# Designing a helical minibinder against a DUF3889 protein

An arginine projects from a helix of the target, a DUF3889 domain-containing protein from Paenibacillus beijingensis. Its long side chain offers a binder both a hydrocarbon stem and a positively charged tip. Beside this helix runs a strand with aromatic and acidic residues, and a loop completes the site.

Target sequence: MLIWAVPALWAVPSISSAEPSYARFGRIAVKETIAKYGAEVVDYRYDGRFPLPDDMAEERFRLWLRKENREFGVTVHMTIVPSTNRLVSIRWESGTS

Starting binder, 80 residues: NEEELEREERMELYMRLMQLFLRLYRIMRDRVMARARRRGRRARRRIARIVREIFLALMDPFFEEFEEEMEREEEARRGQ

Computed backbone of the complex, before any changes:
Amino acid sequence: MLIWAVPALWAVPSISSAEPSYARFGRIAVKETIAKYGAEVVDYRYDGRFPLPDDMAEERFRLWLRKENREFGVTVHMTIVPSTNRLVSIRWESGTS
Amino acid sequence: NEEELEREERMELYMRLMQLFLRLYRIMRDRVMARARRRGRRARRRIARIVREIFLALMDPFFEEFEEEMEREEEARRGQ
């Protein structure tokens, strides 16, 4: 299989499959935030997965955005069902406390 | 164990790859907008939107390929 050669060729490692949902949710968070704000993402950080009632969990990302020479932060709260890794909702919180 | 350490390294590198992709988007957007500075305000906003939409469309195939290949690798390791 040639899959192993591609990441090594670009110094791009294989992302661990043990938590593929984390990577997928990060990509979704970035895309949806860019679409919502029409802004550049200057940087981003994964804060973790936090339990919620009713067998749900929250994936949380912190994004730093720039639009029209203004920079501001948002926190992206993604509610998921861990057993199926399904995204239920996305919520944005202004500011990065 | 060695597998957990390797997973953590791979996850960190995925995050760095995403950061690189976003930096490249910013660089290309700045380059395009500099070439559009003589356009009117409405046209510049349209150009910025188009650049953004193109980069958003490129994100999925670029990262999904890595995500899918890693999942196939993990299945092969388990089924050994």

All structures and outcomes here come from computational prediction, and none is measured.

Initially, the binder's first helix lays M11, Y14, M15, M18 and L22 across the target's helix and strand, while its Q19 and R29 reach the target's D43 and E40. The second helix places M59, D60, F63, E64 and E67 around that arginine, the target's R27. Each candidate is built on the best design so far and compared with it.

## L22K

The replacement L22K is predicted to be strongly deleterious. The binder's L22 rests against the target's V30 and V41, where helix meets strand, and with lysine no reliable complex is predicted. The likely reason is the cost of burying a charge between valines, which offer it no polar partner.

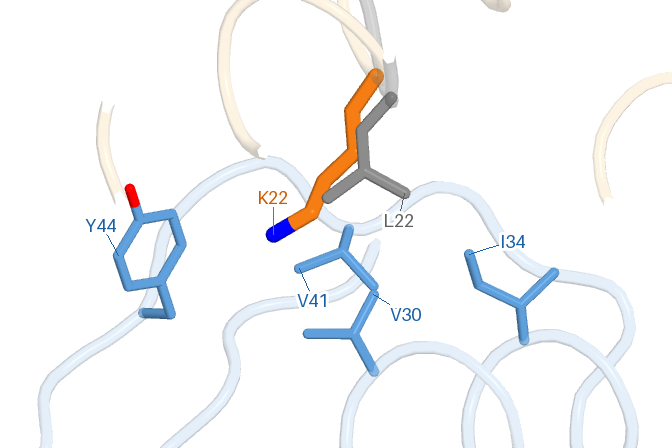
L22K near target V30, I34, V41 and Y44, with the old side chain gray, the new one orange and target residues blue. Here and below, any dashes link polar atoms that lie close in one sampled model; the text goes by what most predictions agree on, which may be fewer bonds.

## F63E and E67F

A candidate carrying F63E and E67F is expected to be a much weaker binder. Originally, the binder's F63 lies against target R27, and its E67 forms a salt bridge with the same arginine. Exchanging the ring and the acid leaves the binding mode unresolved. The two chemistries may need their particular locations, although neither replacement can be blamed individually.

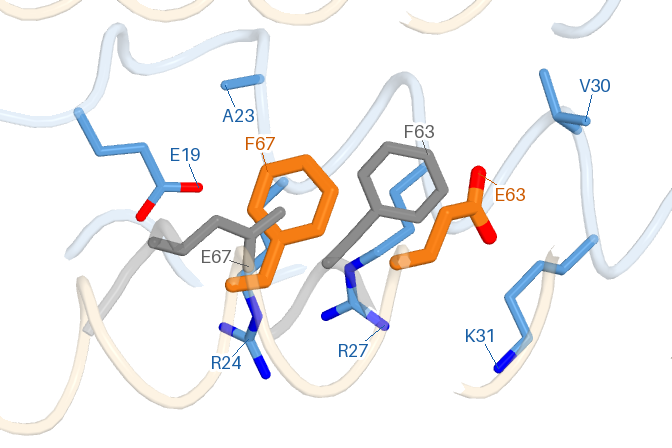
F63E and E67F with target E19, A23, R24, R27, V30 and K31.

## F63M and E69R

Together, F63M and E69R are predicted to be deleterious. The binder's E69 has no consistent target contact, so suspicion falls on the loss of the ring beside target R27: methionine is hydrophobic but has no flat face. This is tentative, since both positions change and the candidate's placement is uncertain.

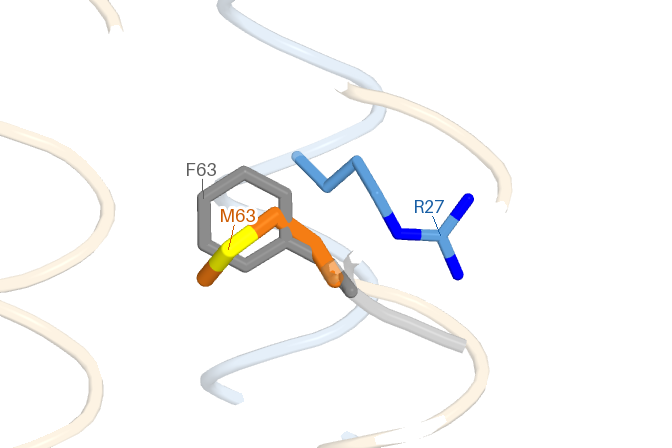
F63M beside target R27, with the variant laid onto the earlier design's pose.

## M15L

M15L is predicted to be neutral. The binder's methionine contacts target Y44, whereas leucine contacts target Y22 in a shifted pose. Binder M11, Y25 and E67 also gain packing against target A23, E40 and R27, respectively. The tyrosine-rich surface seems to accommodate either hydrophobic side chain, and M15 stays.

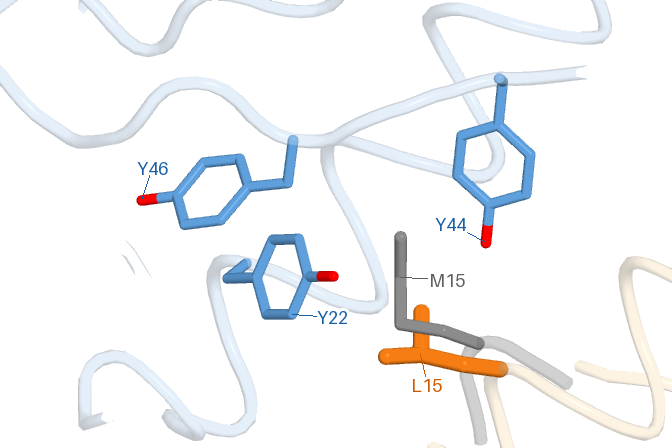
M15L among target Y22, Y44 and Y46.

## M59V and M70R

Combining M59V with M70R gives what is expected to be a far weaker binder. The binder's M59 lies along target R27 and K31, while its M70 only grazes target S14. The candidate has no dependable docked structure. Valine is shorter than methionine and less comfortable in a helix, which could explain the loss, but the new arginine may contribute too.

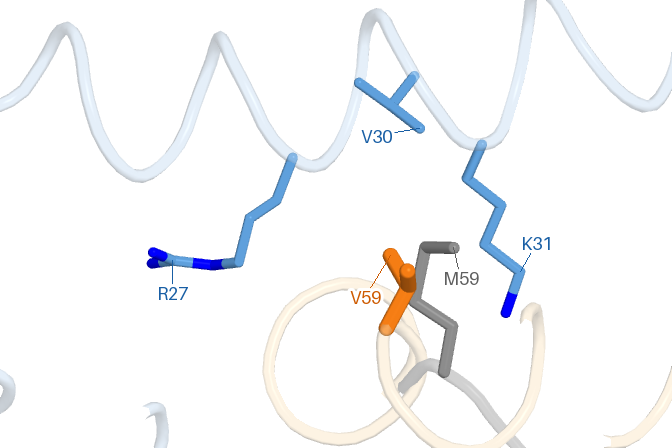
M59V with target R27, V30 and K31.

## L17F

For L17F, the predicted effect is neutral. Neither leucine nor phenylalanine at this binder position keeps a steady contact with the target, although the pose moves. A larger hydrophobic side chain presumably gains little without a surface to cover, and L17 is retained.

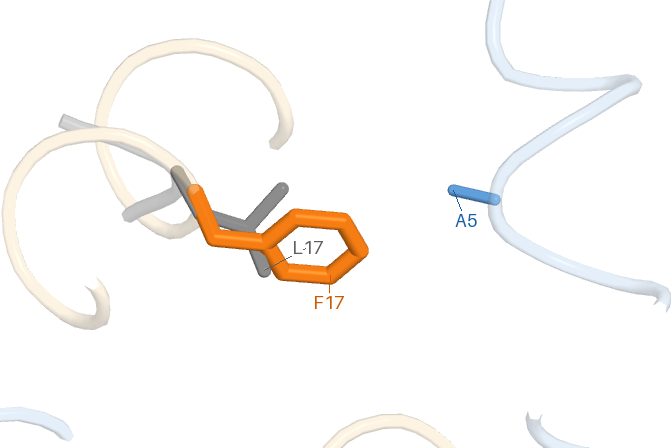
L17F and target A5, with the old binder laid onto the new pose.

## D60S and E73A

D60S with E73A is predicted to be highly deleterious. The binder's D60 forms salt bridges with target R27 and K31, whereas its E73 merely brushes target S14. With both acids gone, no clear binding mode emerges. Serine cannot balance the target's positive charges, making D60S the more plausible cause, though this pair does not isolate it.

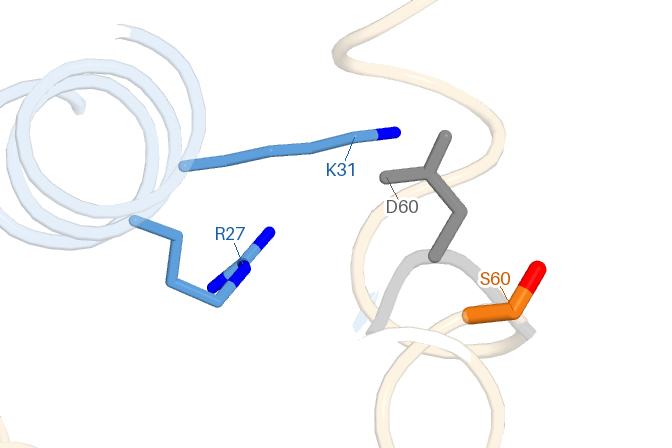
D60S facing target R27 and K31.

## D60N

The single replacement D60N is expected to yield a weaker binder. Asparagine keeps roughly the shape of aspartate and can still hydrogen bond, but it cannot form the salt bridges with target R27 and K31. The complex is no longer predicted with confidence. So conservative a change points to the negative charge itself as important.

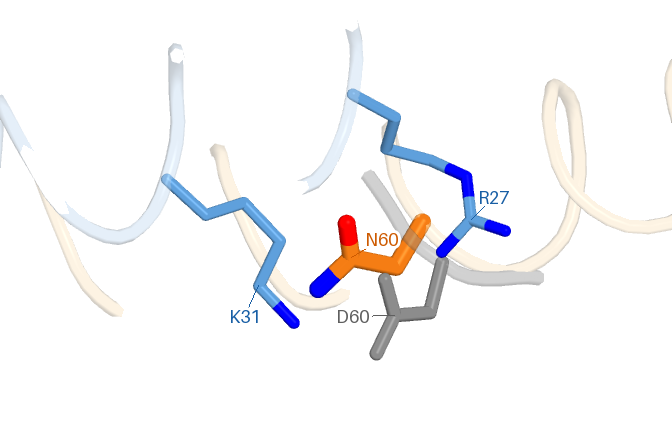
D60N with target R27 and K31, the variant laid onto the earlier design's pose.

## D60Y

With D60Y, the prediction is a much weaker binder. Tyrosine also removes the charge facing target R27 and K31, and again no trustworthy pose results. Its bulk may add crowding, which would account for a larger loss than with asparagine. Every variant at binder position 60 fits a preference for an acid, so D60 remains.

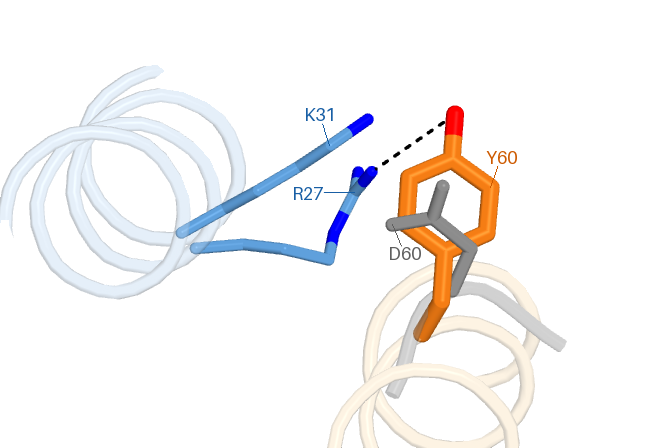
D60Y next to target R27 and K31.

## R26K

R26K is predicted to make no real difference. The binder's arginine leans on target E40 but sits near the like charge of target R66. Lysine keeps the E40 contact without that close approach, and binder M11 picks up target A23 as the pose adjusts. Either long, basic side chain appears to serve, and the starting sequence remains the best design so far.

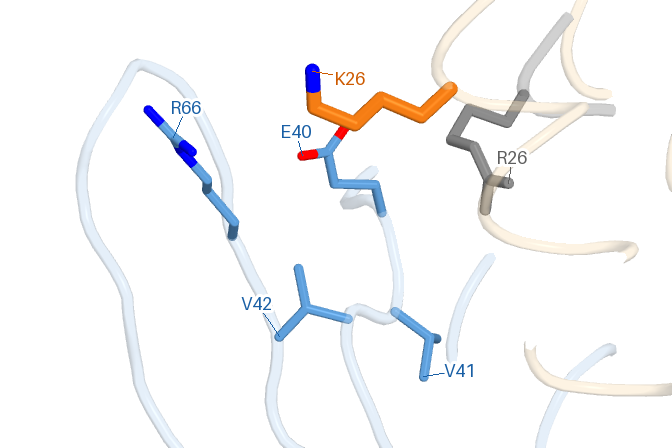
R26K with target E40, V41, V42 and R66.

## Q19R

The replacement Q19R is predicted to be strongly beneficial. The binder's glutamine hydrogen bonds to target D43 and rests on target Y44. Arginine instead forms a salt bridge with D43 and a hydrogen bond to the backbone of Y44. Its length and multiple donor groups probably suit this strand because they can engage an acid and the main chain together.

The pose shifts, and binder L22 loses contact with target V30. Q19R is carried forward into the best design so far.

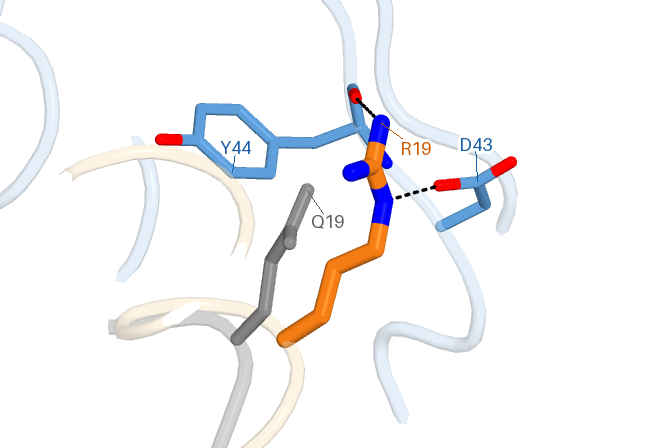
Q19R with target D43 and Y44.

## E67H

E67H is expected to produce a stronger binder. In the current pose, the binder's E67, originally paired with target R27, lies against target E19, putting negative charges close together. Histidine packs against target A18 and E19 and hydrogen bonds to the backbone of A18. Relief of repulsion and a better fit to the loop probably both help, even though binder Y14 loses a hydrogen bond to the backbone of target A23. H67 joins R19 in the best design so far.

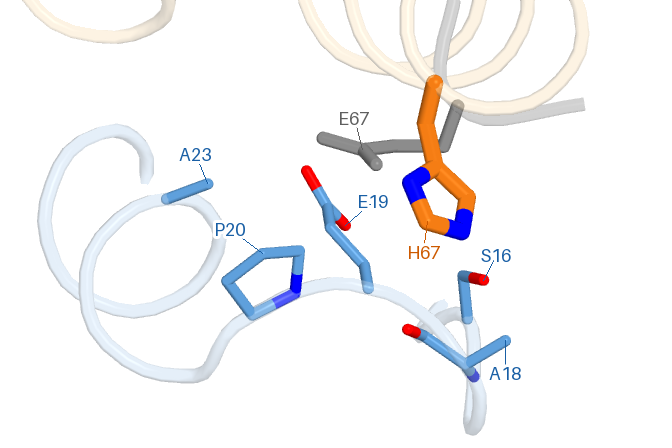
E67H beside target S16, A18, E19, P20 and A23.

## R7Y and F63I

The pair R7Y and F63I is predicted to be severely deleterious. At binder position 7, tyrosine settles against target Y22, which arginine hardly reaches. Isoleucine at 63 still touches target R27, as phenylalanine does. Binder D60 and E64 gain interactions with R27 and binder H67 with target P20, while binder M18 loses target V30.

These contacts do not readily explain so large a loss. Isoleucine may cover the arginine less well than a ring, but the effects of the two replacements are entangled here.

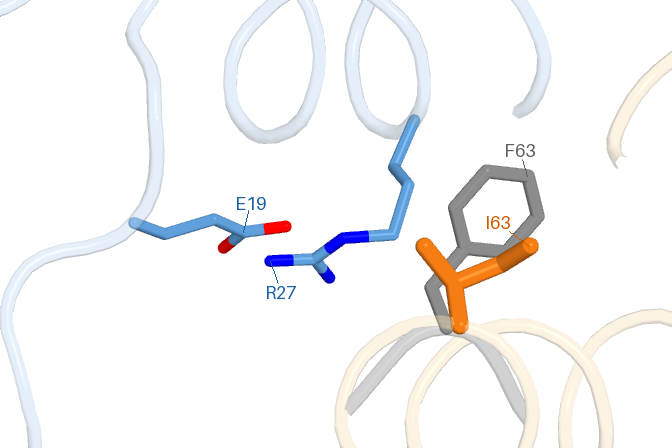
F63I with target E19 and R27, the old binder laid onto the new pose.

## F63V

A far weaker binder is expected from F63V. The ring against target R27 gives way to a small, branched side chain, and the binder has no well-defined placement. An aromatic face can lie along an arginine and interact favorably with its charge. Valine offers neither that surface nor that reach, which probably accounts for the result.

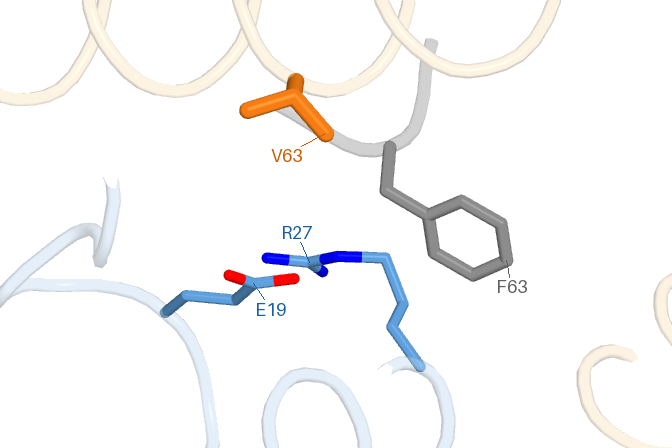
F63V with target E19 and R27, the variant laid onto the earlier design's pose.

## F63I

On its own, F63I is predicted to be strongly deleterious. No reliable pose remains in place of the one that holds phenylalanine against target R27. This replacement is therefore enough to cause a large loss without R7Y. Together with the valine result, it suggests that hydrophobicity alone is insufficient at binder position 63, although the poorer helix propensity of both residues may also matter.

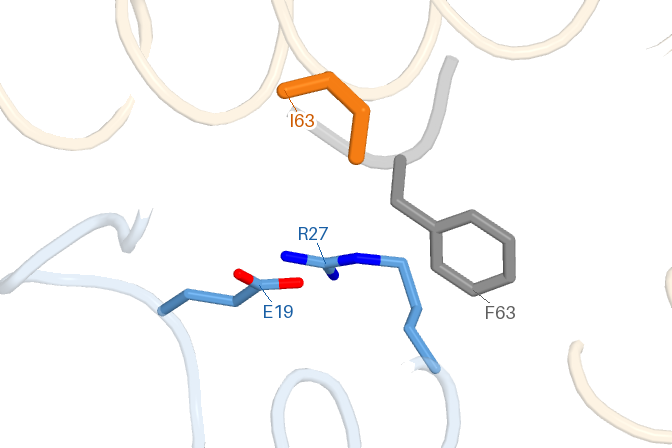
F63I near target E19 and R27, with the variant laid onto the earlier design's pose.

## M11P and E68Q

M11P and E68Q together are predicted to be beneficial. The binder's M11 packs against target Y22 and Y46 and makes a backbone hydrogen bond to Y22. Proline keeps the packing without that bond, while binder position 68 has no stable target contact before or after. Binder M15 gains target R45, but binder R19 also approaches that like charge. Binder R26 loses a hydrogen bond to the backbone of target V41, and binder R52 draws away from target I34.

Proline often fits well against aromatic rings, yet it also disturbs helices, and these mixed changes give no clear explanation. Neither replacement can take the credit alone, and both enter the best design so far.

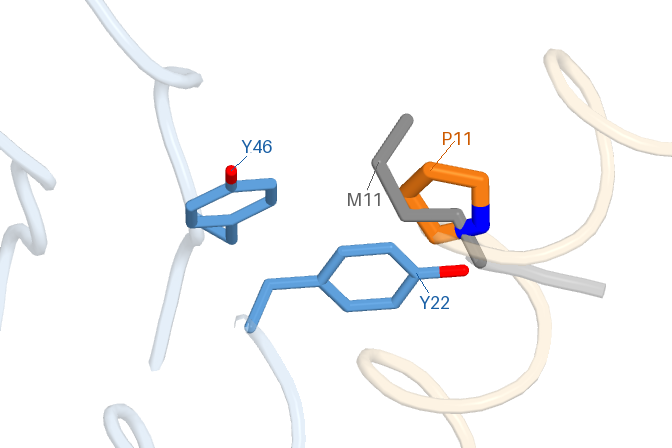
M11P against target Y22 and Y46.

## M18Q and F63M

The candidate with M18Q and F63M is expected to bind far more weakly. The binder's M18 is central, touching target R27, V30 and Y44, and its F63 also covers R27. After the replacements, the docking is uncertain. A polar amide in a largely nonpolar contact and the removal of the ring could both be costly, and their shares cannot be separated.

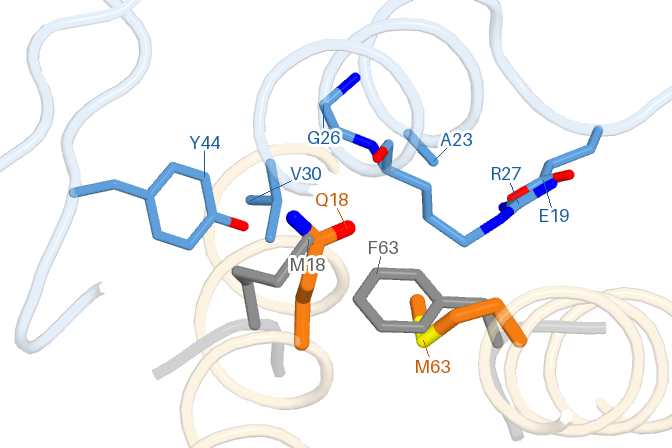
M18Q and F63M with target E19, A23, G26, R27, V30 and Y44.

## R52Q

R52Q is predicted to be deleterious. Both arginine and glutamine at this binder position make only glancing contact with target I34, so the contacts do not explain the loss. An effect on the binder's charge or helix stability is possible, and R52 is kept.

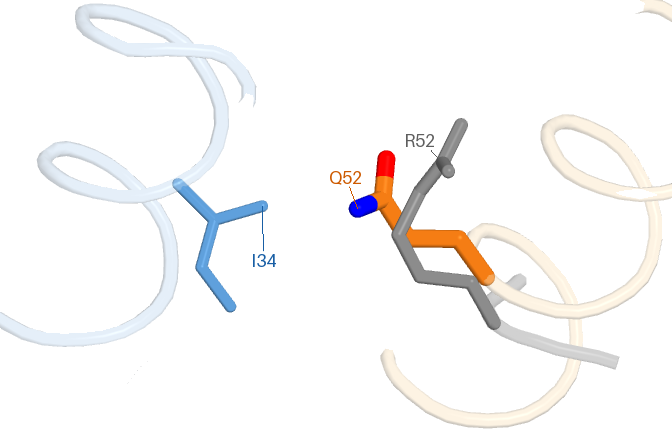
R52Q near target I34.

## R52Q and L56N

When R52Q is paired with L56N, a much weaker binder is expected. The binder's R52 and L56 both skim target I34, with L56 also near target K31, and the candidate lacks a convincing pose. The loss exceeds that of R52Q alone, suggesting a further cost from L56N. Asparagine is polar and a poor helix former, so it may undermine the second helix even at a marginal contact.

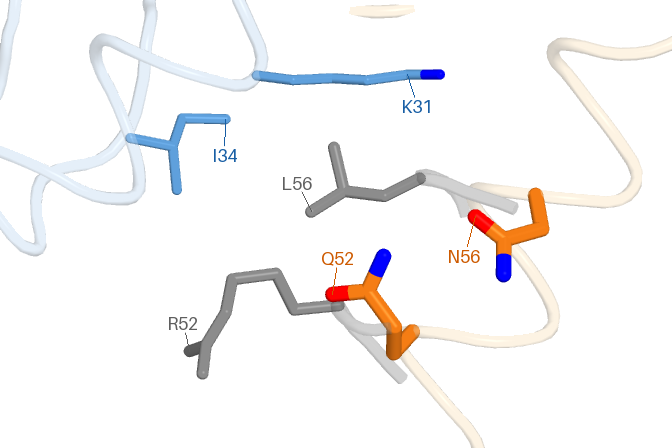
L56N and R52Q with target K31 and I34, the variant laid onto the earlier design's pose.

## The resulting design

The best design overall carries M11P, Q19R, E67H and E68Q. It is expected to be a much stronger binder than the starting design, and its interface is predicted with confidence.

Final sequence: NEEELEREERPELYMRLMRLFLRLYRIMRDRVMARARRRGRRARRRIARIVREIFLALMDPFFEEFHQEMEREEEARRGQ

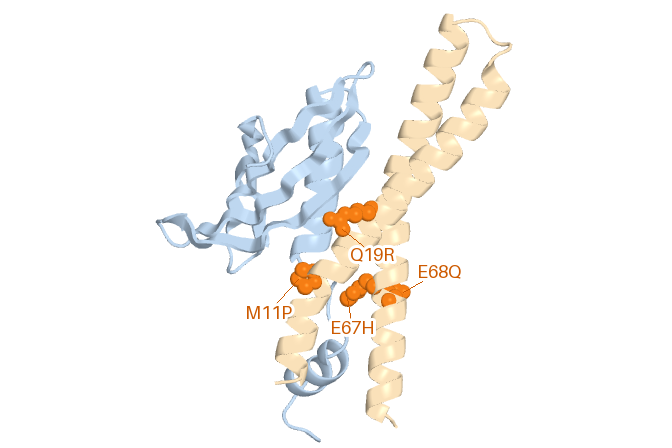
The whole final complex, with the target pale blue, the binder pale orange and side chains that differ from the start as orange spheres.

## What this target wants from a binder

Around the target's R27 and K31, the predictions favor an acid at binder position 60 and phenylalanine at 63, with M59 packing alongside. Along the target's strand, they favor arginine at binder position 19, reaching D43 and the backbone of Y44. At the target's loop from S17 to E19, they prefer histidine to glutamate at binder position 67.

Between these regions, the modelled interface rests on hydrophobic side chains: binder L22 on target V41, and binder M18 on target R27, V30 and Y44. Binder P11 sits against target Y22 and Y46, though its benefit is seen only together with E68Q. There is some freedom elsewhere in the binder, with methionine or leucine at 15 and arginine or lysine at 26.

The predictions argue against putting lysine at binder position 22, neutralizing position 60, or substituting a branched aliphatic side chain at 63. They also favor keeping the binder's R52 and L56, despite how lightly these touch the target.